The target was RusA, a prophage-encoded Holliday junction resolvase from Carboxydocella. The site lay mainly along one of its helices, where aromatic side chains sat between charged ones, and the binder was a helical miniprotein of 69 residues.

Target sequence: MSCGKEVFEFVVPGRPVPAVRMTQRGKFVKERAQQYLAYKEAVAWYAVRAGVRRINGPVAVEIIIHLADKKAGDWDNYGKAITDALNKVAYKDDRQIVDGRVIKRLCDKGEERAEVRIWKVEEVEQCG

Starting binder: EDEEFESIVRAFAAIMGPEGAERLRRFARRERRRARRLLERFAELLERASPEQLVAINRRFRRRLLEEQ

Computed backbone of the complex, before any changes:
């Protein structure tokens, strides 16, 4: 039965940081690039501390981004920060992700966080 | 116990890169009690940090690890 699949779950506390693009004018975003890289390290930290292990094969991921204001950046940049951070942690390469969801939600100040769920996609899910 | 410490070591190794991870594991093998105290202290700092503070904490940890070997 595929109903007992292993699901990894963890929370990254604190305001989520979106992925930054690398442009020719990178010096204006140098501080944000440093913050982005540090955030990716935090994501990796919480994943490993929660017991996340590398998955071989196709992966599904669900990410809920909690932000206290409506002017935050695009949902996909928040997702990218987290999926990039999990390379070599939850999977060898994020191209293994075949099913990804990113959801932005409004939250109270002080409750900003990212909630992450990761699991292997099993090819025998049709055995019912 | 040992699983908790190994989890912390693995987490720091994941963020250190290959050379830093090797140095960290060597330190943890040679001086287990001292390594445990250092790593648990920095784990607490990381877990209380805002995103703005993470850069400084990560730099401080790497410098301290070099000083401890």

The structures and binding effects described here were predicted by a model, and none is an experimental finding. Binder helices 1, 3 and 4 met the target around its Glu41, Trp45, Tyr46, Val48 and Arg49. Each variant was made from, and compared with, the best design so far, called the baseline.

The first change was Ala43Val in binder helix 3, where the alanine rested against target Trp45. When it was modeled, the complex was severely destabilized. No reliable pose emerged, perhaps because a branched side chain did not fit so close to the indole ring.

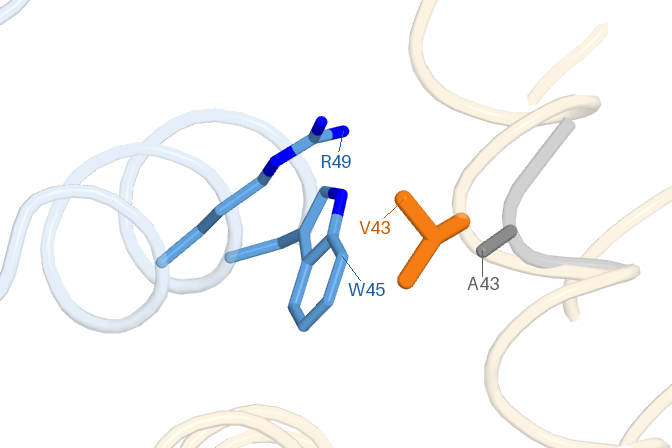
Ala43Val, with the old side chain in gray, the new one in orange, and target Trp45 and Arg49 in blue. Only one of the repeated predictions is pictured each time, with dashes for its possible hydrogen bonds; the text goes by what most predictions agree on, which may be fewer bonds.

Glu47Gln altered a helix 3 glutamate that lay against target Trp45 and Tyr46 and hydrogen-bonded to both, the latter through a backbone contact. Predicted affinity fell sharply. The binder could not be placed with confidence, and since glutamine has nearly the same shape, the missing charge was the likely cause.

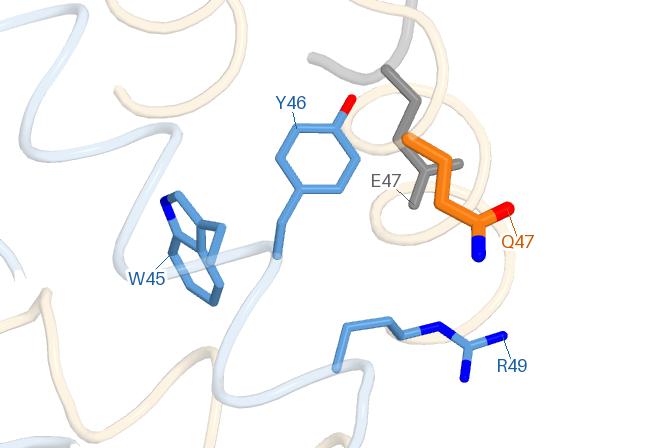
Glu47Gln beside target Trp45, Tyr46 and Arg49.

In helix 1, Arg10Met replaced an arginine that touched target Val48 and sat near the like charge of target Arg53. This variant was expected to grip far more loosely than the baseline. It had no dependable pose, and the old contacts did not explain why removing an apparent repulsion cost so much.

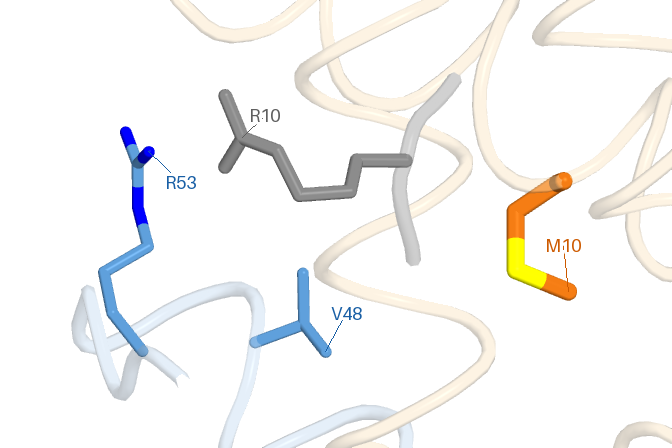
Arg10Met laid onto the earlier design's pose, with target Val48 and Arg53.

Leu54Arg changed a helix 4 leucine that contacted target Ala38. The computed result was tighter binding, and this became the baseline. The arginine lay against target Ala42 and hydrogen-bonded to target Tyr46, while binder Arg10 left target Val48. A long side chain with a polar tip probably reached a partner that leucine could not.

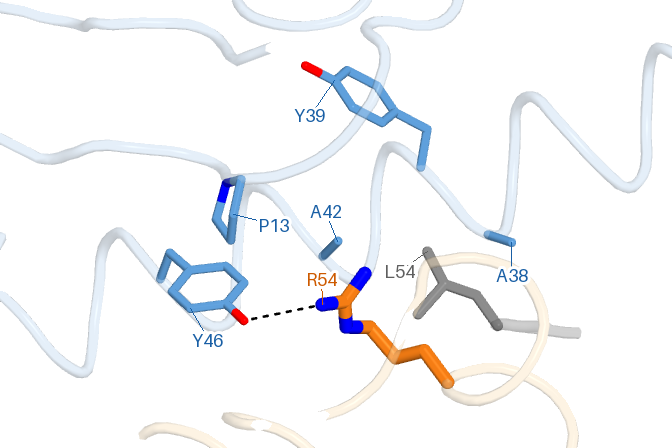
Leu54Arg with target Ala38, Ala42 and Tyr46.

A turn further along, Asn58Lys replaced an asparagine that hydrogen-bonded to target Glu41. Predicted binding held about steady, and the change was not kept. The lysine leaned on Glu41 and formed a salt bridge, but binder Arg62 lost its own bridge to that residue, so one ion pair seemed simply to replace another.

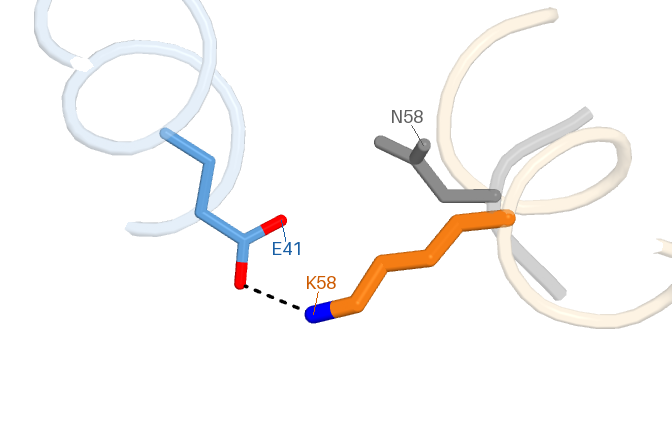
Asn58Lys next to target Glu41.

Ala14Phe enlarged a helix 1 residue that only grazed target Val48. In the model, the complex was destabilized. The ring reached target Ala44, Val48, Lys88 and Val89, and binder Arg10 and Glu47 also gained contacts. These additions did not explain the loss, but they showed that a larger interface need not fare better.

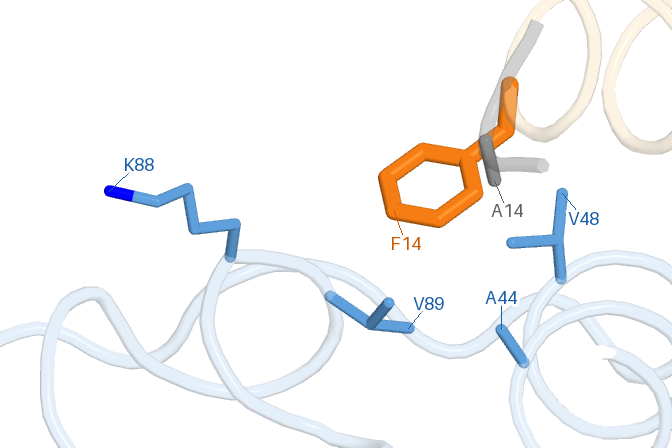
Ala14Phe among target Ala44, Val48, Lys88 and Val89.

Phe12Leu removed a helix 1 ring that lay against target Trp45. Relative to the baseline, computed affinity decreased. Leucine still touched the tryptophan, so the difference may have come from poorer packing there or within the binder itself.

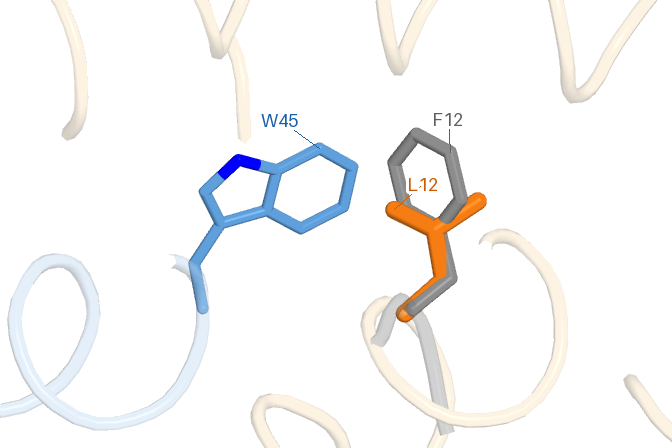
Phe12Leu beside target Trp45.

Ala11Leu changed the neighboring alanine, which nestled among target Trp45, Val48 and Arg49. The binder was predicted to hold the target much more loosely. No convincing pose was found, suggesting that this hollow had room for little more than a methyl group.

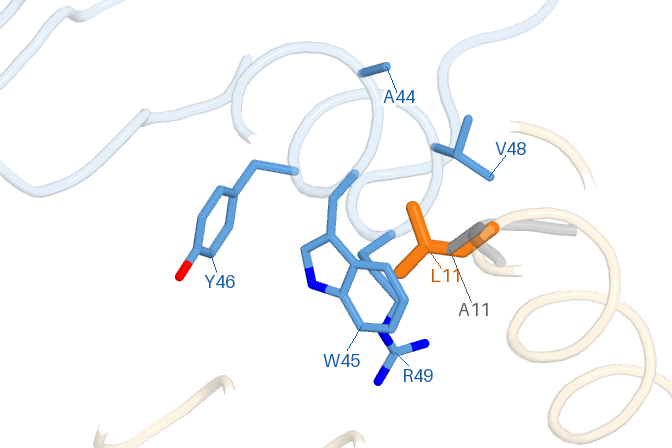
Ala11Leu laid onto the earlier design's pose, with target Trp45, Val48 and Arg49.

In binder helix 3, Leu46Tyr replaced a leucine that touched target Trp45. The calculation gave tighter binding, and the change joined Arg54 in the baseline. The tyrosine kept the Trp45 contact and hydrogen-bonded to the backbone of target Ala42, while binder Arg10 returned to target Val48. The ring apparently preserved the packing while its hydroxyl added a polar anchor.

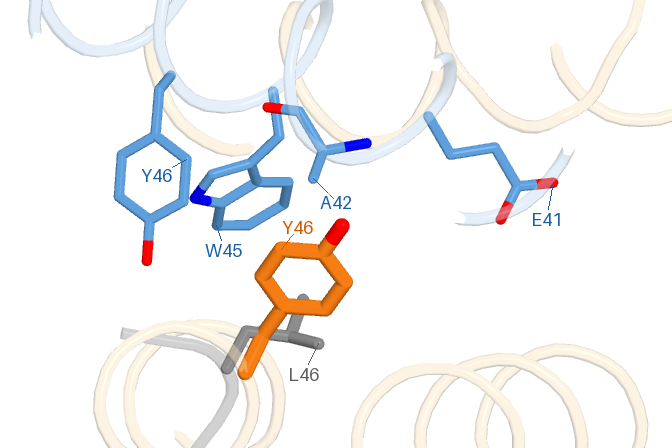
Binder Leu46Tyr with target Glu41, Ala42, Trp45 and Tyr46.

The next variant combined Arg32Pro, Val55Ala and Asn58Lys. Binder Arg32, in helix 3, had no lasting target contact, Val55 brushed target Ala38, and Asn58 hydrogen-bonded to target Glu41. For this set, predicted binding was stronger, and all three were carried forward. Pro32 and Ala55 made no persistent contact, while Lys58 lay against Glu41 in a salt bridge. Binder Tyr46 gained a hydrogen bond to target Glu41, and binder Ser7 and Phe42 settled against target Arg49 and Trp45, respectively. Binder Arg10 and Phe12 lost their packing on target Val48 and Trp45. No single change could be credited, particularly as Asn58Lys alone had been neutral earlier.

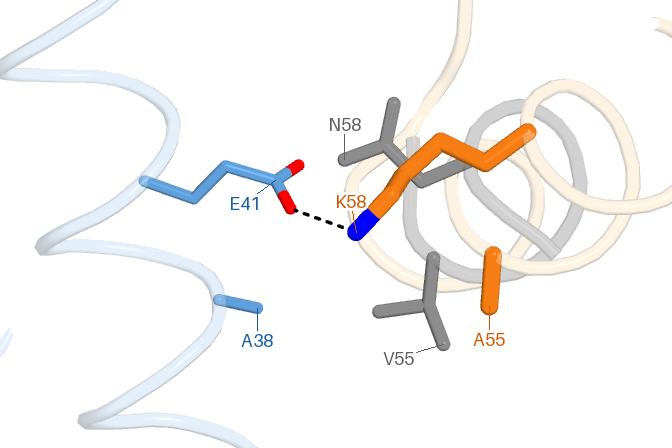
Asn58Lys and Val55Ala with target Ala38 and Glu41.

Ala43Arg revisited the binder alanine lying against target Trp45. When it was modeled, the complex became less stable. The arginine touched Trp45 and target Arg49, bringing two positive charges together, and binder Tyr46 lost its hold on target Glu41. Repulsion may have contributed, although bulk was the likely problem shared with valine.

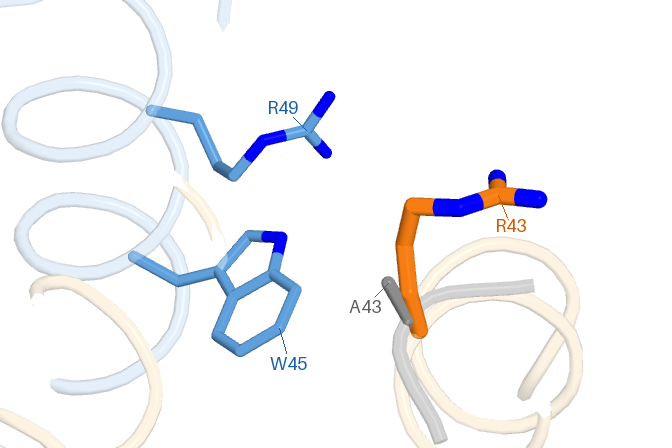
Ala43Arg beside target Trp45 and Arg49.

Glu47Ala truncated the binder glutamate, which by now formed a salt bridge with target Arg49 as well as hydrogen-bonding to target Trp45 and touching target Trp45 and Tyr46. Predicted affinity dropped steeply. Alanine scarcely reached either ring, and binder Ser7 and Tyr46 also lost contacts. The carboxylate had probably helped to seat the surrounding interface.

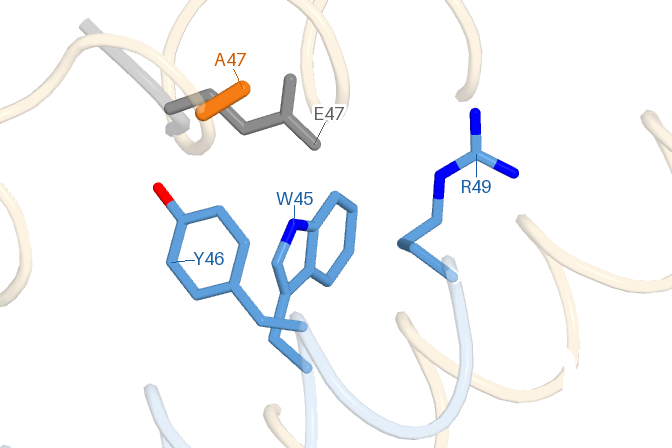
Glu47Ala with target Trp45, Tyr46 and Arg49.

Glu4Gln neutralized a helix 1 residue that had initially paired with target Arg49 but only skimmed it in this baseline. The binder was expected to grip about as tightly as before, and the baseline stood. Glutamine made no stable contact, but there was presumably little to lose.

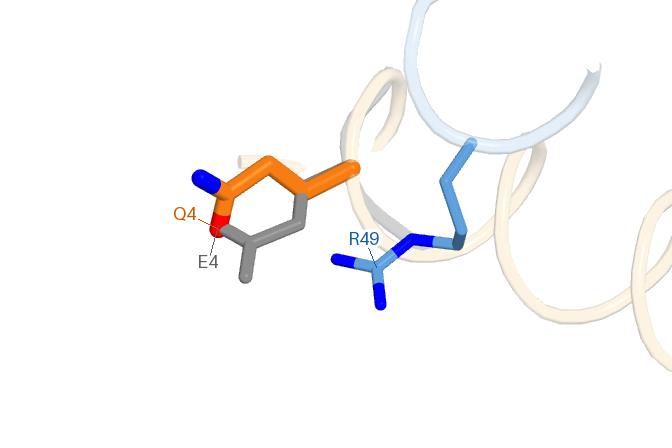
Glu4Gln near target Arg49.

Glu4Asp shortened that same loosely engaged side chain while keeping its charge. Computed binding was essentially unaltered, so the glutamate stayed. Aspartate did form a salt bridge with target Arg49, but an ion pair at the rim may barely repay the cost of shedding water.

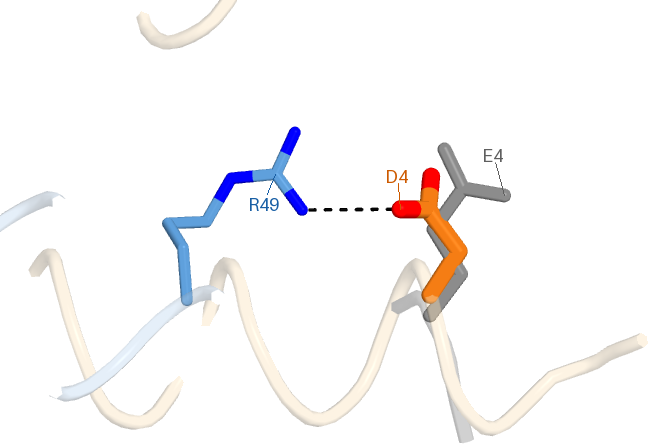
Glu4Asp near target Arg49.

Glu4Leu, Ala11Leu and Lys58Arg were made together. In the baseline, Glu4 grazed target Arg49, Ala11 sat among target Trp45, Val48 and Arg49, and Lys58 paired with target Glu41. For this combination, predicted binding was far lower. The model gave no trustworthy pose. Ala11Leu was the likeliest cause, having done the same alone, though the other two changes could not be judged separately.

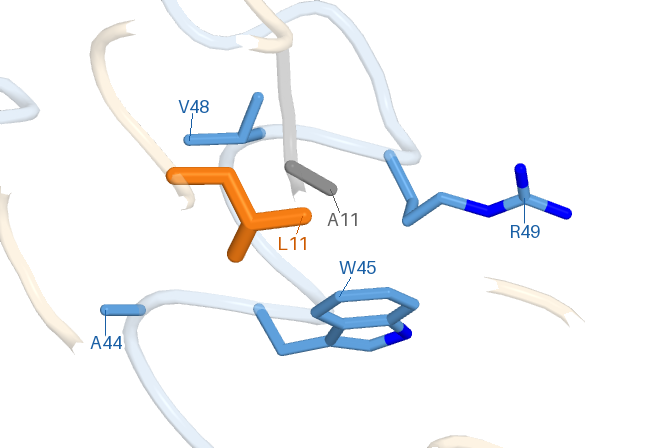
Ala11Leu with target Ala44, Trp45, Val48 and Arg49.

Glu47Asp took one methylene from the glutamate that engaged target Trp45, Tyr46 and Arg49. The modeled complex was greatly destabilized. Aspartate kept the hydrogen bond and salt bridge but no longer lay against either ring. Binder Ser7 also lost its hydrogen bond to target Arg49, and binder Arg10 its packing against target Arg53. Taken with the glutamine and alanine variants, this suggested that the position needed both charge and length.

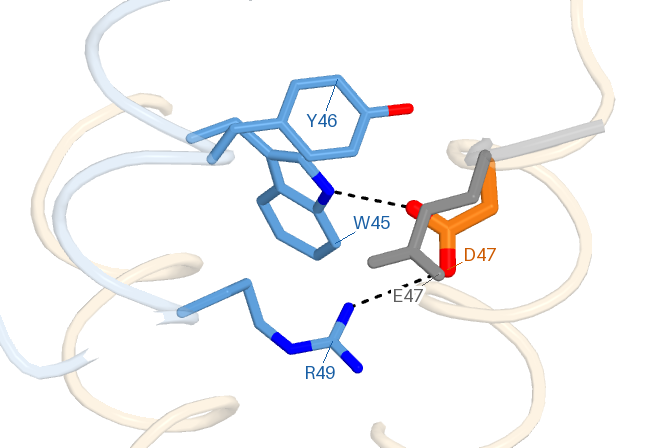
Glu47Asp beside target Trp45, Tyr46 and Arg49.

Ala11Tyr put an aromatic ring where the binder's methyl group met target Trp45, Val48 and Arg49. Against the baseline, predicted affinity decreased drastically. As with leucine, no credible pose remained, consistent with a large side chain holding the helices apart.

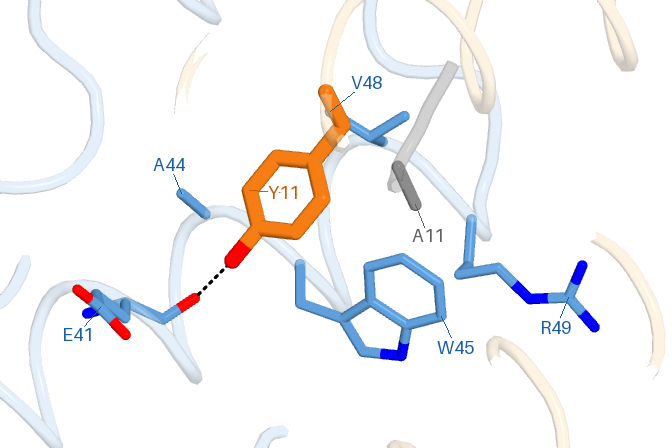
Ala11Tyr among target Glu41, Ala44, Trp45, Val48 and Arg49.

Tyr46Arg replaced the binder tyrosine that rested on target Glu41 and Trp45 and hydrogen-bonded to the former. The expected grip was much looser than the baseline's. Arginine touched Trp45 but did not engage Glu41 despite their opposite charges, and binder Glu47 lost its packing on Trp45. A flexible chain probably could not stand in for a rigid ring with a well-placed hydroxyl.

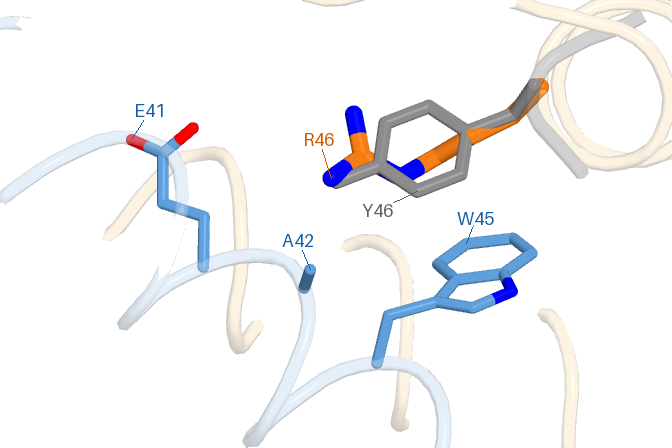
Binder Tyr46Arg with target Glu41, Ala42 and Trp45.

The best design overall carried Arg32Pro, Leu46Tyr, Leu54Arg, Val55Ala and Asn58Lys. Its interface was modeled with confidence, and it was predicted to bind far better than the starting design.

Final binder: EDEEFESIVRAFAAIMGPEGAERLRRFARREPRRARRLLERFAELYERASPEQRAAIKRRFRRRLLEEQ

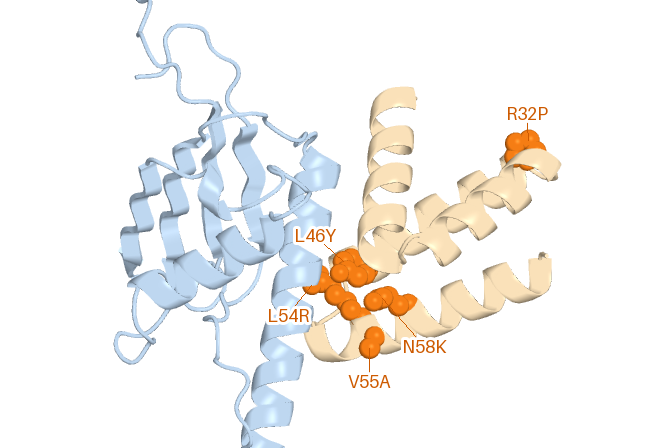
The whole final complex, with the target in pale blue, the binder in pale orange, and side chains that differ from the start as orange spheres.

The predictions favored a binder that surrounded target Trp45 and met the charges of target Glu41 and Arg49 on either side. On the binder, that meant alanine at positions 11 and 43 for close approach, glutamate at 47 for both charge and reach, and tyrosine at 46 for packing and a hydrogen bond. Binder Ser7, Ile8, Ile15 and Phe42 filled out the surface, and Lys58 paired with target Glu41, though without a demonstrated benefit of its own. Arginine at 54 helped when introduced, even though it was not among the final contacts, while position 4 tolerated glutamine or aspartate. The predictions argued against added bulk at 11 or 43, phenylalanine at 14, shortening or neutralizing binder Glu47, and trading binder Arg10 for methionine, Phe12 for leucine or Tyr46 for arginine.